User: The target is an AP2 domain protein from Selenomonas: MMYEDEVGTVYYVAPDGKSAKGRLRYSVYYADQGQTPEVLIGAYPTKKDALDRLEAWARLYDWQRIE
The starting minibinder is: GEIVDLEVRDADGRPLPPADVPDDLTLDNGEYTRVRVVAVEGDRALYAIELVYEHEGRRLHARAHVWLTPRQARFYDPPAFAELRRIIAAQ

Modelled complex:
Amino acid sequence: MMYEDEVGTVYYVAPDGKSAKGRLRYSVYYADQGQTPEVLIGAYPTKKDALDRLEAWARLYDWQRIE
Amino acid sequence: GEIVDLEVRDADGRPLPPADVPDDLTLDNGEYTRVRVVAVEGDRALYAIELVYEHEGRRLHARAHVWLTPRQARFYDPPAFAELRRIIAAQ
């Protein structure tokens, strides 16, 4: 699942570290065209939490789903 | 955003040990009570953010430091976070 804004920045969820109990945490990343991806915000305790944020950002800013 | 530290205190002002800090406290789900720029390095600034959380019937106070470029900082906006929470709740 990936979204793109009007200037071609892409947004997606990927792993970002682990909790104290060893479970993967997840963040929302962005990558401007020609740039290395960076963490926008996170890390969240579950992939669902991160995806819910991605979906909500996409609705708030009217990003287009591309995957 | 690179988070440098996060300190969480209970309602009595006592720091919580790291193991007792709830893992679902995030910068988008707390009430921002103070935001200041406390350092600048190149194209990024260090933000000191004070937050209040209502978590499982407890009022928790937090202080975070996070490095943000101007590009990143536009997403650390309390009105946008409030709308984000409404959208998530409706899903």
């Amino acid at each position: 699942m990936m979204y793109e804004d009007e200037v071609g920045t892409v947004y997606y969820v990927a792993p970002d570290g682990k909790s104290a109990k060893g479970r993967l945490r997840y963040s929302v990343y962005y990558a401007d065209q020609g740039q290395t991806p960076e963490v926008l915000i996170g890390a969240y305790p579950t992939k669902k939490d991160a995806l819910d944020r991605l979906e909500a950002w996409a609705r708030l800013y009217d990003w287009q789903r591309i995957e | 955003g690179e988070i440098v530290d996060l300190e969480v205190r209970d309602a009595d002002g006592r720091p919580l040990p790291p193991a007792d800090v709830p893992d679902d406290l995030t910068l988008d789900n707390g009430e921002y009570t103070r935001v200041r720029v406390v350092a600048v390095e190149g194209d990024r600034a260090l933000y000191a953010i004070e937050l209040v959380y209502e978590h499982e019937g407890r009022r928790l106070h937090a202080r975070a430091h996070v490095w943000l470029t101007p590009r990143q900082a536009r997403f650390y906006d309390p009105p946008a976070f409030a709308e984000l929470r409404r959208i998530i709740a409706a899903q």

Advisor: Every structure and binding outcome here comes from computation, not experiment.

User: Is binding enhanced by changing the binder's tyrosine 76 to arginine, isoleucine 87 to tyrosine and isoleucine 88 to phenylalanine?

Advisor: No, predicted binding is greatly diminished, with no reliable pose. Originally, Tyr76 hydrogen-bonds to the target's Leu40 backbone, and both isoleucines rest against the target helix around Ala56. Aromatic rings may crowd that helix, but any of the changes could be responsible.

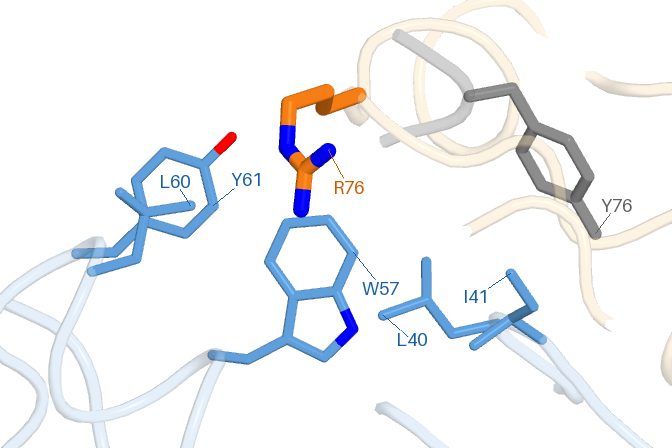
Tyrosine 76 (gray) to arginine (orange), overlaid on the parent's pose beside target Leu40 and Ile41 (blue). Only one of the repeated predictions is pictured each time, with dashes for its possible hydrogen bonds; the text goes by what most predictions agree on, which may be fewer bonds.

User: Relative to the parent sequence, does arginine 71 to phenylalanine give a tighter or looser binder?

Advisor: Tighter, by prediction, and this becomes the parent sequence. In the binder's first helix, Arg71 hydrogen-bonds to target Thr9 and Tyr11 and forms a salt bridge with Asp32. Phenylalanine gives these up but still lies against target Tyr30, suggesting that aromatic packing suits this patch better.

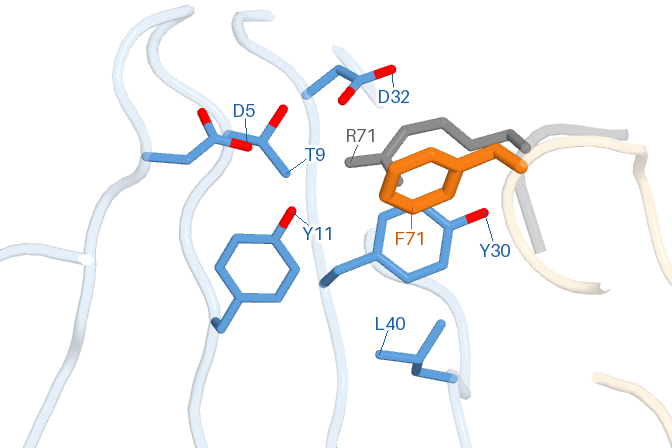
Arginine 71 to phenylalanine, near target Tyr11, Tyr30 and Asp32.

User: Suppose glycine 1 to methionine and phenylalanine 81 to leucine are introduced. What happens?

Advisor: Predicted binding weakens sharply. Met1 adds packing against target Val39, and position 81, in the binder's second helix, switches from target Ile41 to Trp57. Binder Gln72 loses its hydrogen bond to target Tyr30, but the contacts don't clearly explain so large a drop.

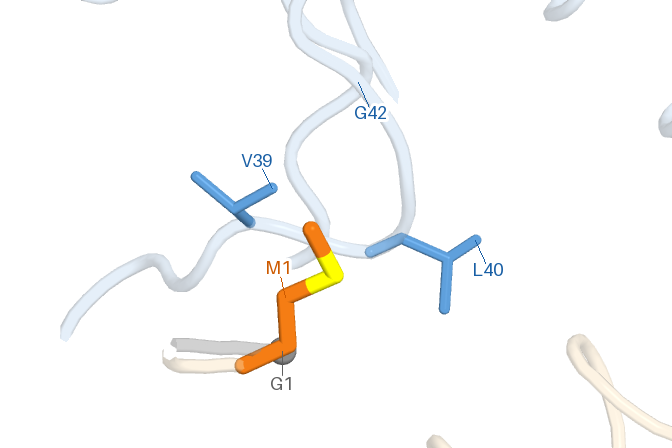
Glycine 1 to methionine, beside target Val39.

User: After alanine 19 to glutamate and isoleucine 88 to leucine, how well does it bind?

Advisor: Less well than before, the predictions say. Loop position 19 only grazes the target either way, and Leu88 keeps the same target partners, Asp52, Arg53 and Ala56. The cause is unclear.

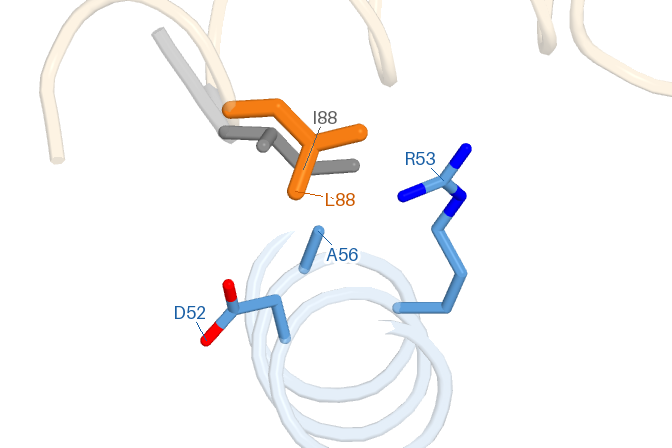
Isoleucine 88 to leucine, beside target Asp52, Arg53 and Ala56.

User: What is the verdict on glutamine 72 to tyrosine with phenylalanine 81 to isoleucine?

Advisor: Very unfavourable; modelled binding drops and the pose is uncertain. Gln72 hydrogen-bonds to target Tyr30 and Glu38, which a bulky tyrosine may not manage. Replacing Phe81, which leans on target Ile41, could also contribute.

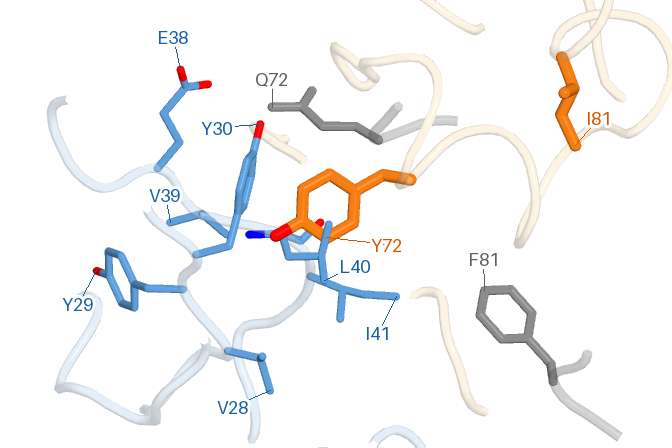
Glutamine 72 to tyrosine and phenylalanine 81 to isoleucine, overlaid on the parent's pose near target Tyr30, Glu38 and Ile41.

User: Would leucine 27 to phenylalanine, phenylalanine 81 to leucine and isoleucine 88 to leucine strengthen the grip?

Advisor: Yes, predicted binding strengthens, and all three carry forward. Phe27 brushes target Gly42, Leu81 trades target Ile41 for Trp57, and Leu88 keeps its partners. Binder Phe71 and Ala80 gain packing against target Leu40 and Trp57, respectively. Both leucines appear in earlier losing designs, so context seems to matter.

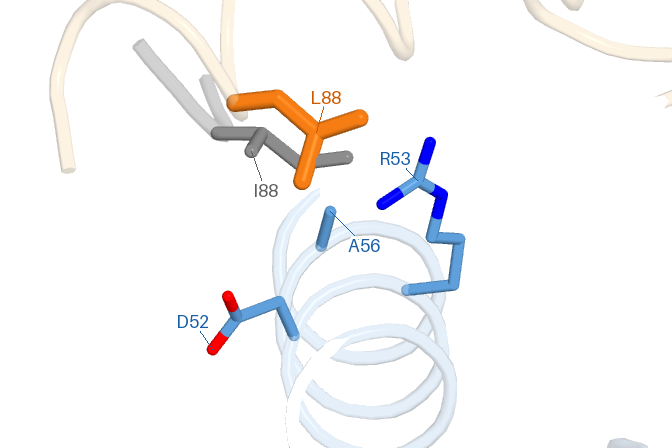
Isoleucine 88 to leucine, with target Asp52, Arg53 and Ala56.

User: Is binding enhanced by isoleucine 3 to leucine and valine 66 to leucine?

Advisor: Yes, computed binding is enhanced, and both are kept. Ile3 skims target Gly42, while neither new leucine steadily touches the target. The contacts don't explain the gain; these strand positions may act through the binder's own fold.

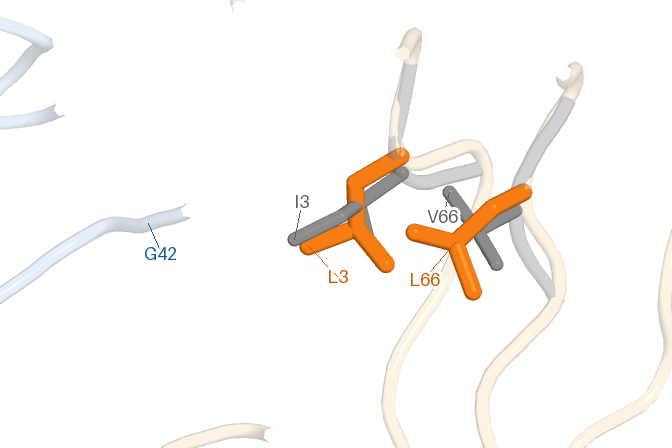
Isoleucine 3 to leucine and valine 66 to leucine, with target Gly42.

User: Does aspartate 28 to tyrosine bind more tightly or loosely than the parent sequence?

Advisor: Far more loosely, by prediction, with no dependable pose. From a binder loop, Asp28 hydrogen-bonds to target Tyr44 and forms a salt bridge with Arg53. Tyrosine lacks the charge for that pairing, a likely cause.

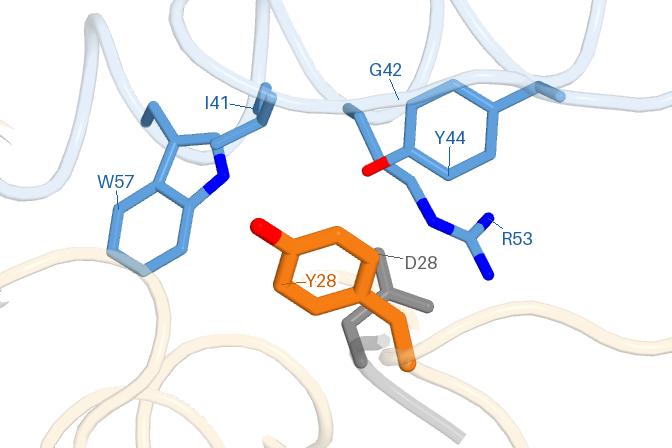
Aspartate 28 to tyrosine, near target Tyr44 and Arg53.

User: Suppose we change aspartate 23 to lysine and aspartate 28 to asparagine. What happens?

Advisor: Binding is expected to weaken greatly, and the binder cannot be placed reliably. Asp23 bonds to target Arg25 through its backbone, and lysine might be repelled there. Asparagine keeps Asp28's size but not its attraction to target Arg53. Either change could matter.

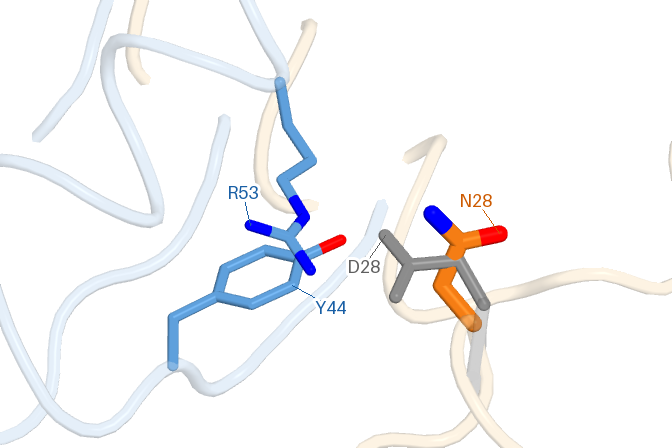
Aspartate 28 to asparagine, overlaid on the parent's pose near target Tyr44 and Arg53.

User: After glycine 1 to methionine alone, how well does it bind?

Advisor: Better than before, by prediction, so Met1 joins the parent sequence. It retains the backbone hydrogen bond with target Val39 and adds nonpolar packing against it, which glycine cannot offer. The earlier loss with this change probably reflects the surrounding sequence.

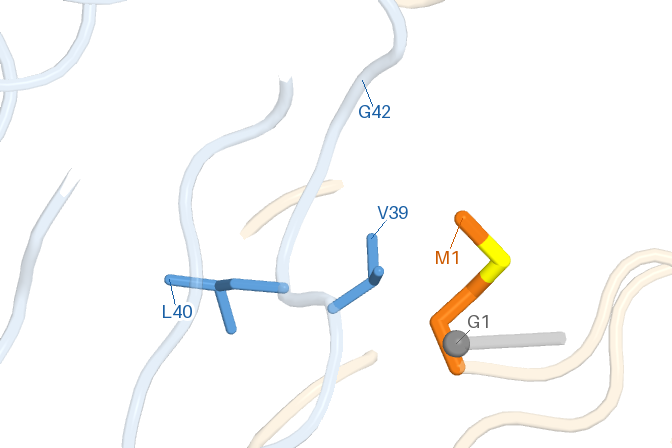
Glycine 1 to methionine, with target Val39 and Leu40.

User: What verdict would you give threonine 69 to leucine?

Advisor: Strongly unfavourable; predicted binding falls and no trustworthy pose emerges. Thr69 only brushes target Tyr30, which hardly explains this. Its small polar side chain might support the binder's nearby first helix.

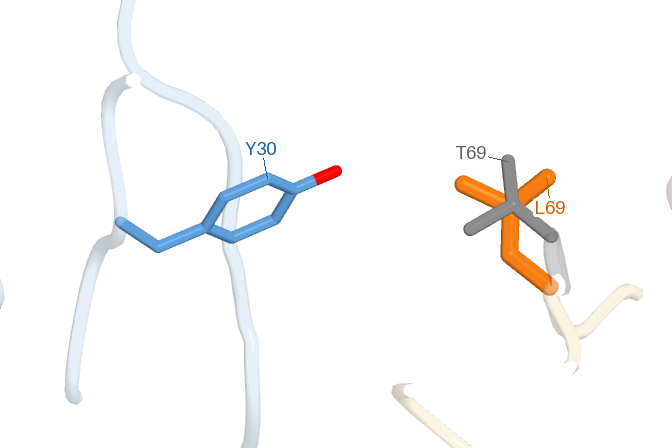
Threonine 69 to leucine, near target Tyr30.

User: Would alanine 19 to tyrosine, aspartate 28 to glycine and phenylalanine 75 to methionine strengthen the grip?

Advisor: No, the modelled grip weakens greatly, leaving the pose unresolved. Ala19 is peripheral, but glycine cannot pair with target Arg53, and Phe75 normally nestles among target Leu40, Trp57, Tyr61 and Trp63. This design cannot separate the effects.

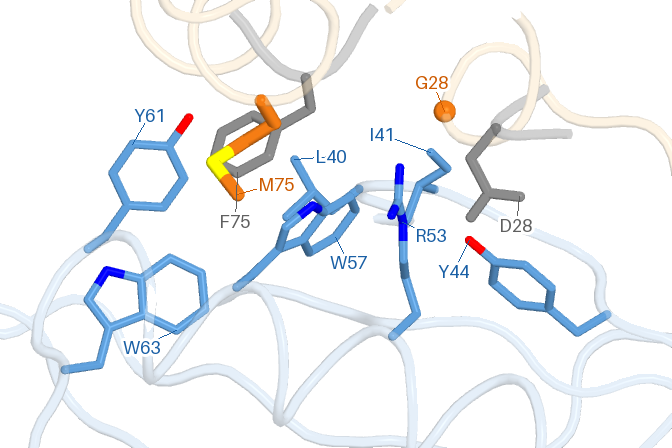
Phenylalanine 75 to methionine and aspartate 28 to glycine, with target Tyr44, Arg53, Trp57 and Trp63.

User: Is binding enhanced by isoleucine 87 to leucine?

Advisor: No, predicted binding is essentially unaltered, so Ile87 stays. Both side chains meet target Ala56, Arg59 and Leu60, a helical surface that apparently accepts either branching pattern.

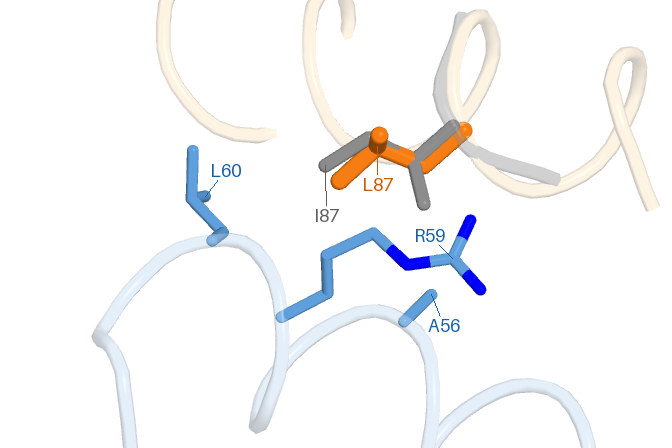
Isoleucine 87 to leucine, beside target Ala56, Arg59 and Leu60.

User: Is aspartate 28 to valine tighter or looser than the parent sequence?

Advisor: Much looser, by prediction, with no credible pose. Valine can supply neither the hydrogen bond to target Tyr44 nor the salt bridge to Arg53. Every replacement so far removes the charge and fares badly, suggesting the carboxylate matters.

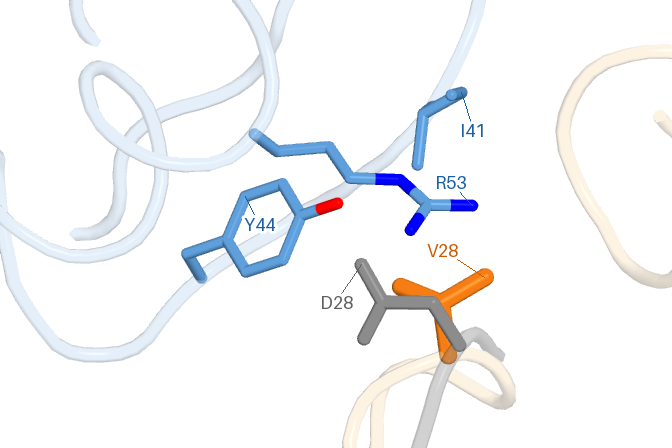
Aspartate 28 to valine, near target Tyr44 and Arg53.

User: Suppose phenylalanine 75 to methionine is introduced alone. What happens?

Advisor: Computed binding weakens sharply. Methionine keeps target Leu40 and Trp57 and adds Ile41, but loses Tyr61 and Trp63. Binder Phe71 and Gln72 also stop packing against target Tyr30. A flexible chain probably fills this aromatic pocket less well than a flat ring.

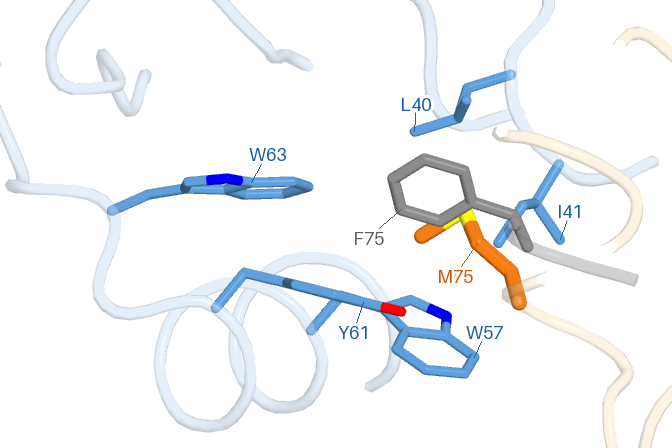
Phenylalanine 75 to methionine, among target Leu40, Trp57, Tyr61 and Trp63.

User: After phenylalanine 75 to serine, how well does it bind?

Advisor: Far less well, the predictions say, and its placement is uncertain. Serine is presumably too small and polar to replace a ring against the target's Leu40 and its aromatic neighbours.

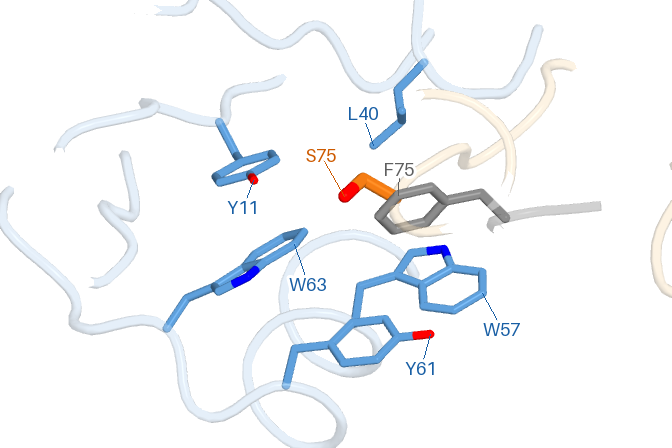
Phenylalanine 75 to serine, overlaid on the parent's pose among target Leu40, Trp57, Tyr61 and Trp63.

User: What is the verdict on phenylalanine 27 to tyrosine with phenylalanine 75 to methionine?

Advisor: Very unfavourable; predicted binding goes down. Tyr27 gains packing against target Ile41 and Tyr44, but Met75 misses target Trp63, and hydrogen bonds to target Arg25 and Tyr30 disappear. Methionine, already costly alone, is the likelier cause.

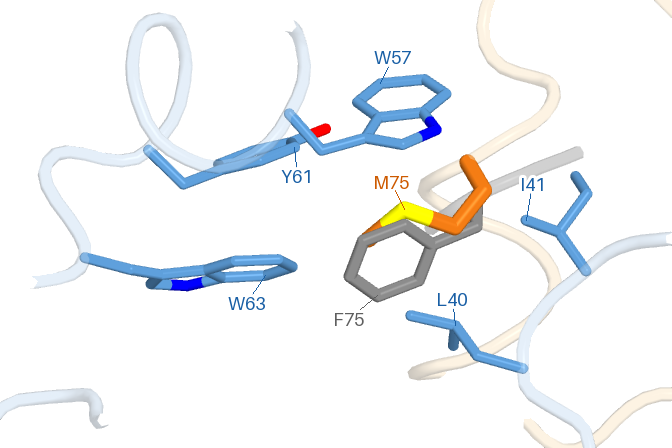
Phenylalanine 75 to methionine, with target Ile41, Trp57, Tyr61 and Trp63.

User: Would threonine 26 to proline strengthen the grip?

Advisor: No, the predicted grip weakens. Thr26 rests against target Tyr44, whereas proline makes no lasting contact. Nearby binder residues pick up target Ser19, Gly42 and Pro45, but Asp28 loses packing against target Arg53. Rigid proline may reshape the loop.

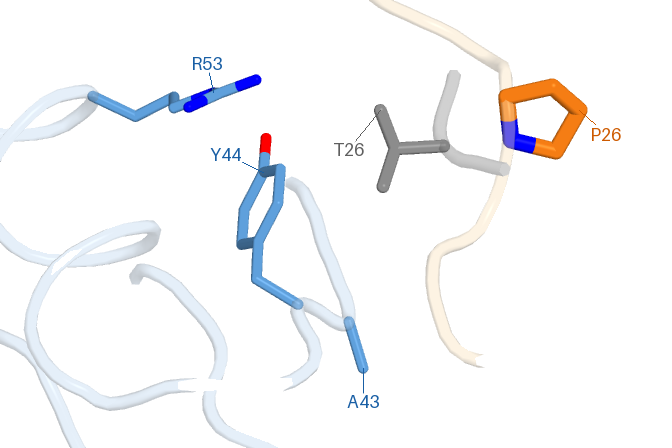
Threonine 26 to proline, near target Tyr44 and Arg53.

User: Which design is best overall, and what does this target want?

Advisor: The best carries Met1, Leu3, Phe27, Leu66, Phe71, Leu81 and Leu88, and is predicted to bind far better than the start: MELVDLEVRDADGRPLPPADVPDDLTFDNGEYTRVRVVAVEGDRALYAIELVYEHEGRRLHARAHLWLTPFQARFYDPPALAELRRILAAQ

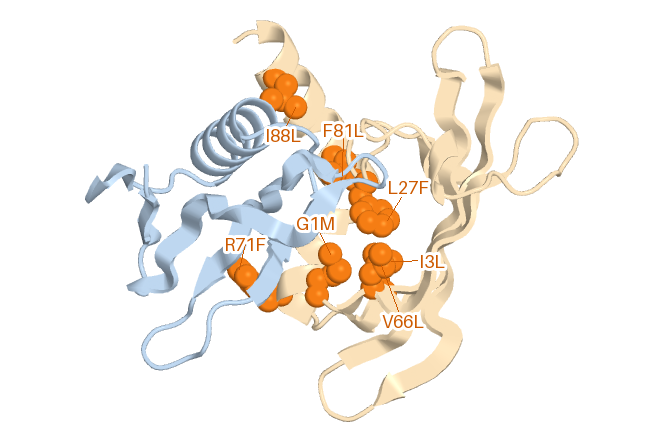
The final complex, with the target pale blue, the binder pale orange and changed side chains as orange spheres.

The predictions favour two binder anchors: an aromatic Phe75 among target Leu40, Trp57, Tyr61 and Trp63, and a negatively charged Asp28 facing target Tyr44 and Arg53, with Thr26 alongside. They also favour Phe71 against target Tyr11 and Tyr30, and Met1 against target Val39.

The best design keeps hydrogen bonds from Gln72 to target Tyr30 and Glu38, and from Tyr76 to the target's Leu40 backbone, though neither position is changed alone. Aliphatic side chains at binder positions 81, 84, 87 and 88 cover the target helix around Ala56 and Trp57.

The predictions argue against neutralising Asp28, removing the ring at 75, and placing proline at 26 or leucine at 69.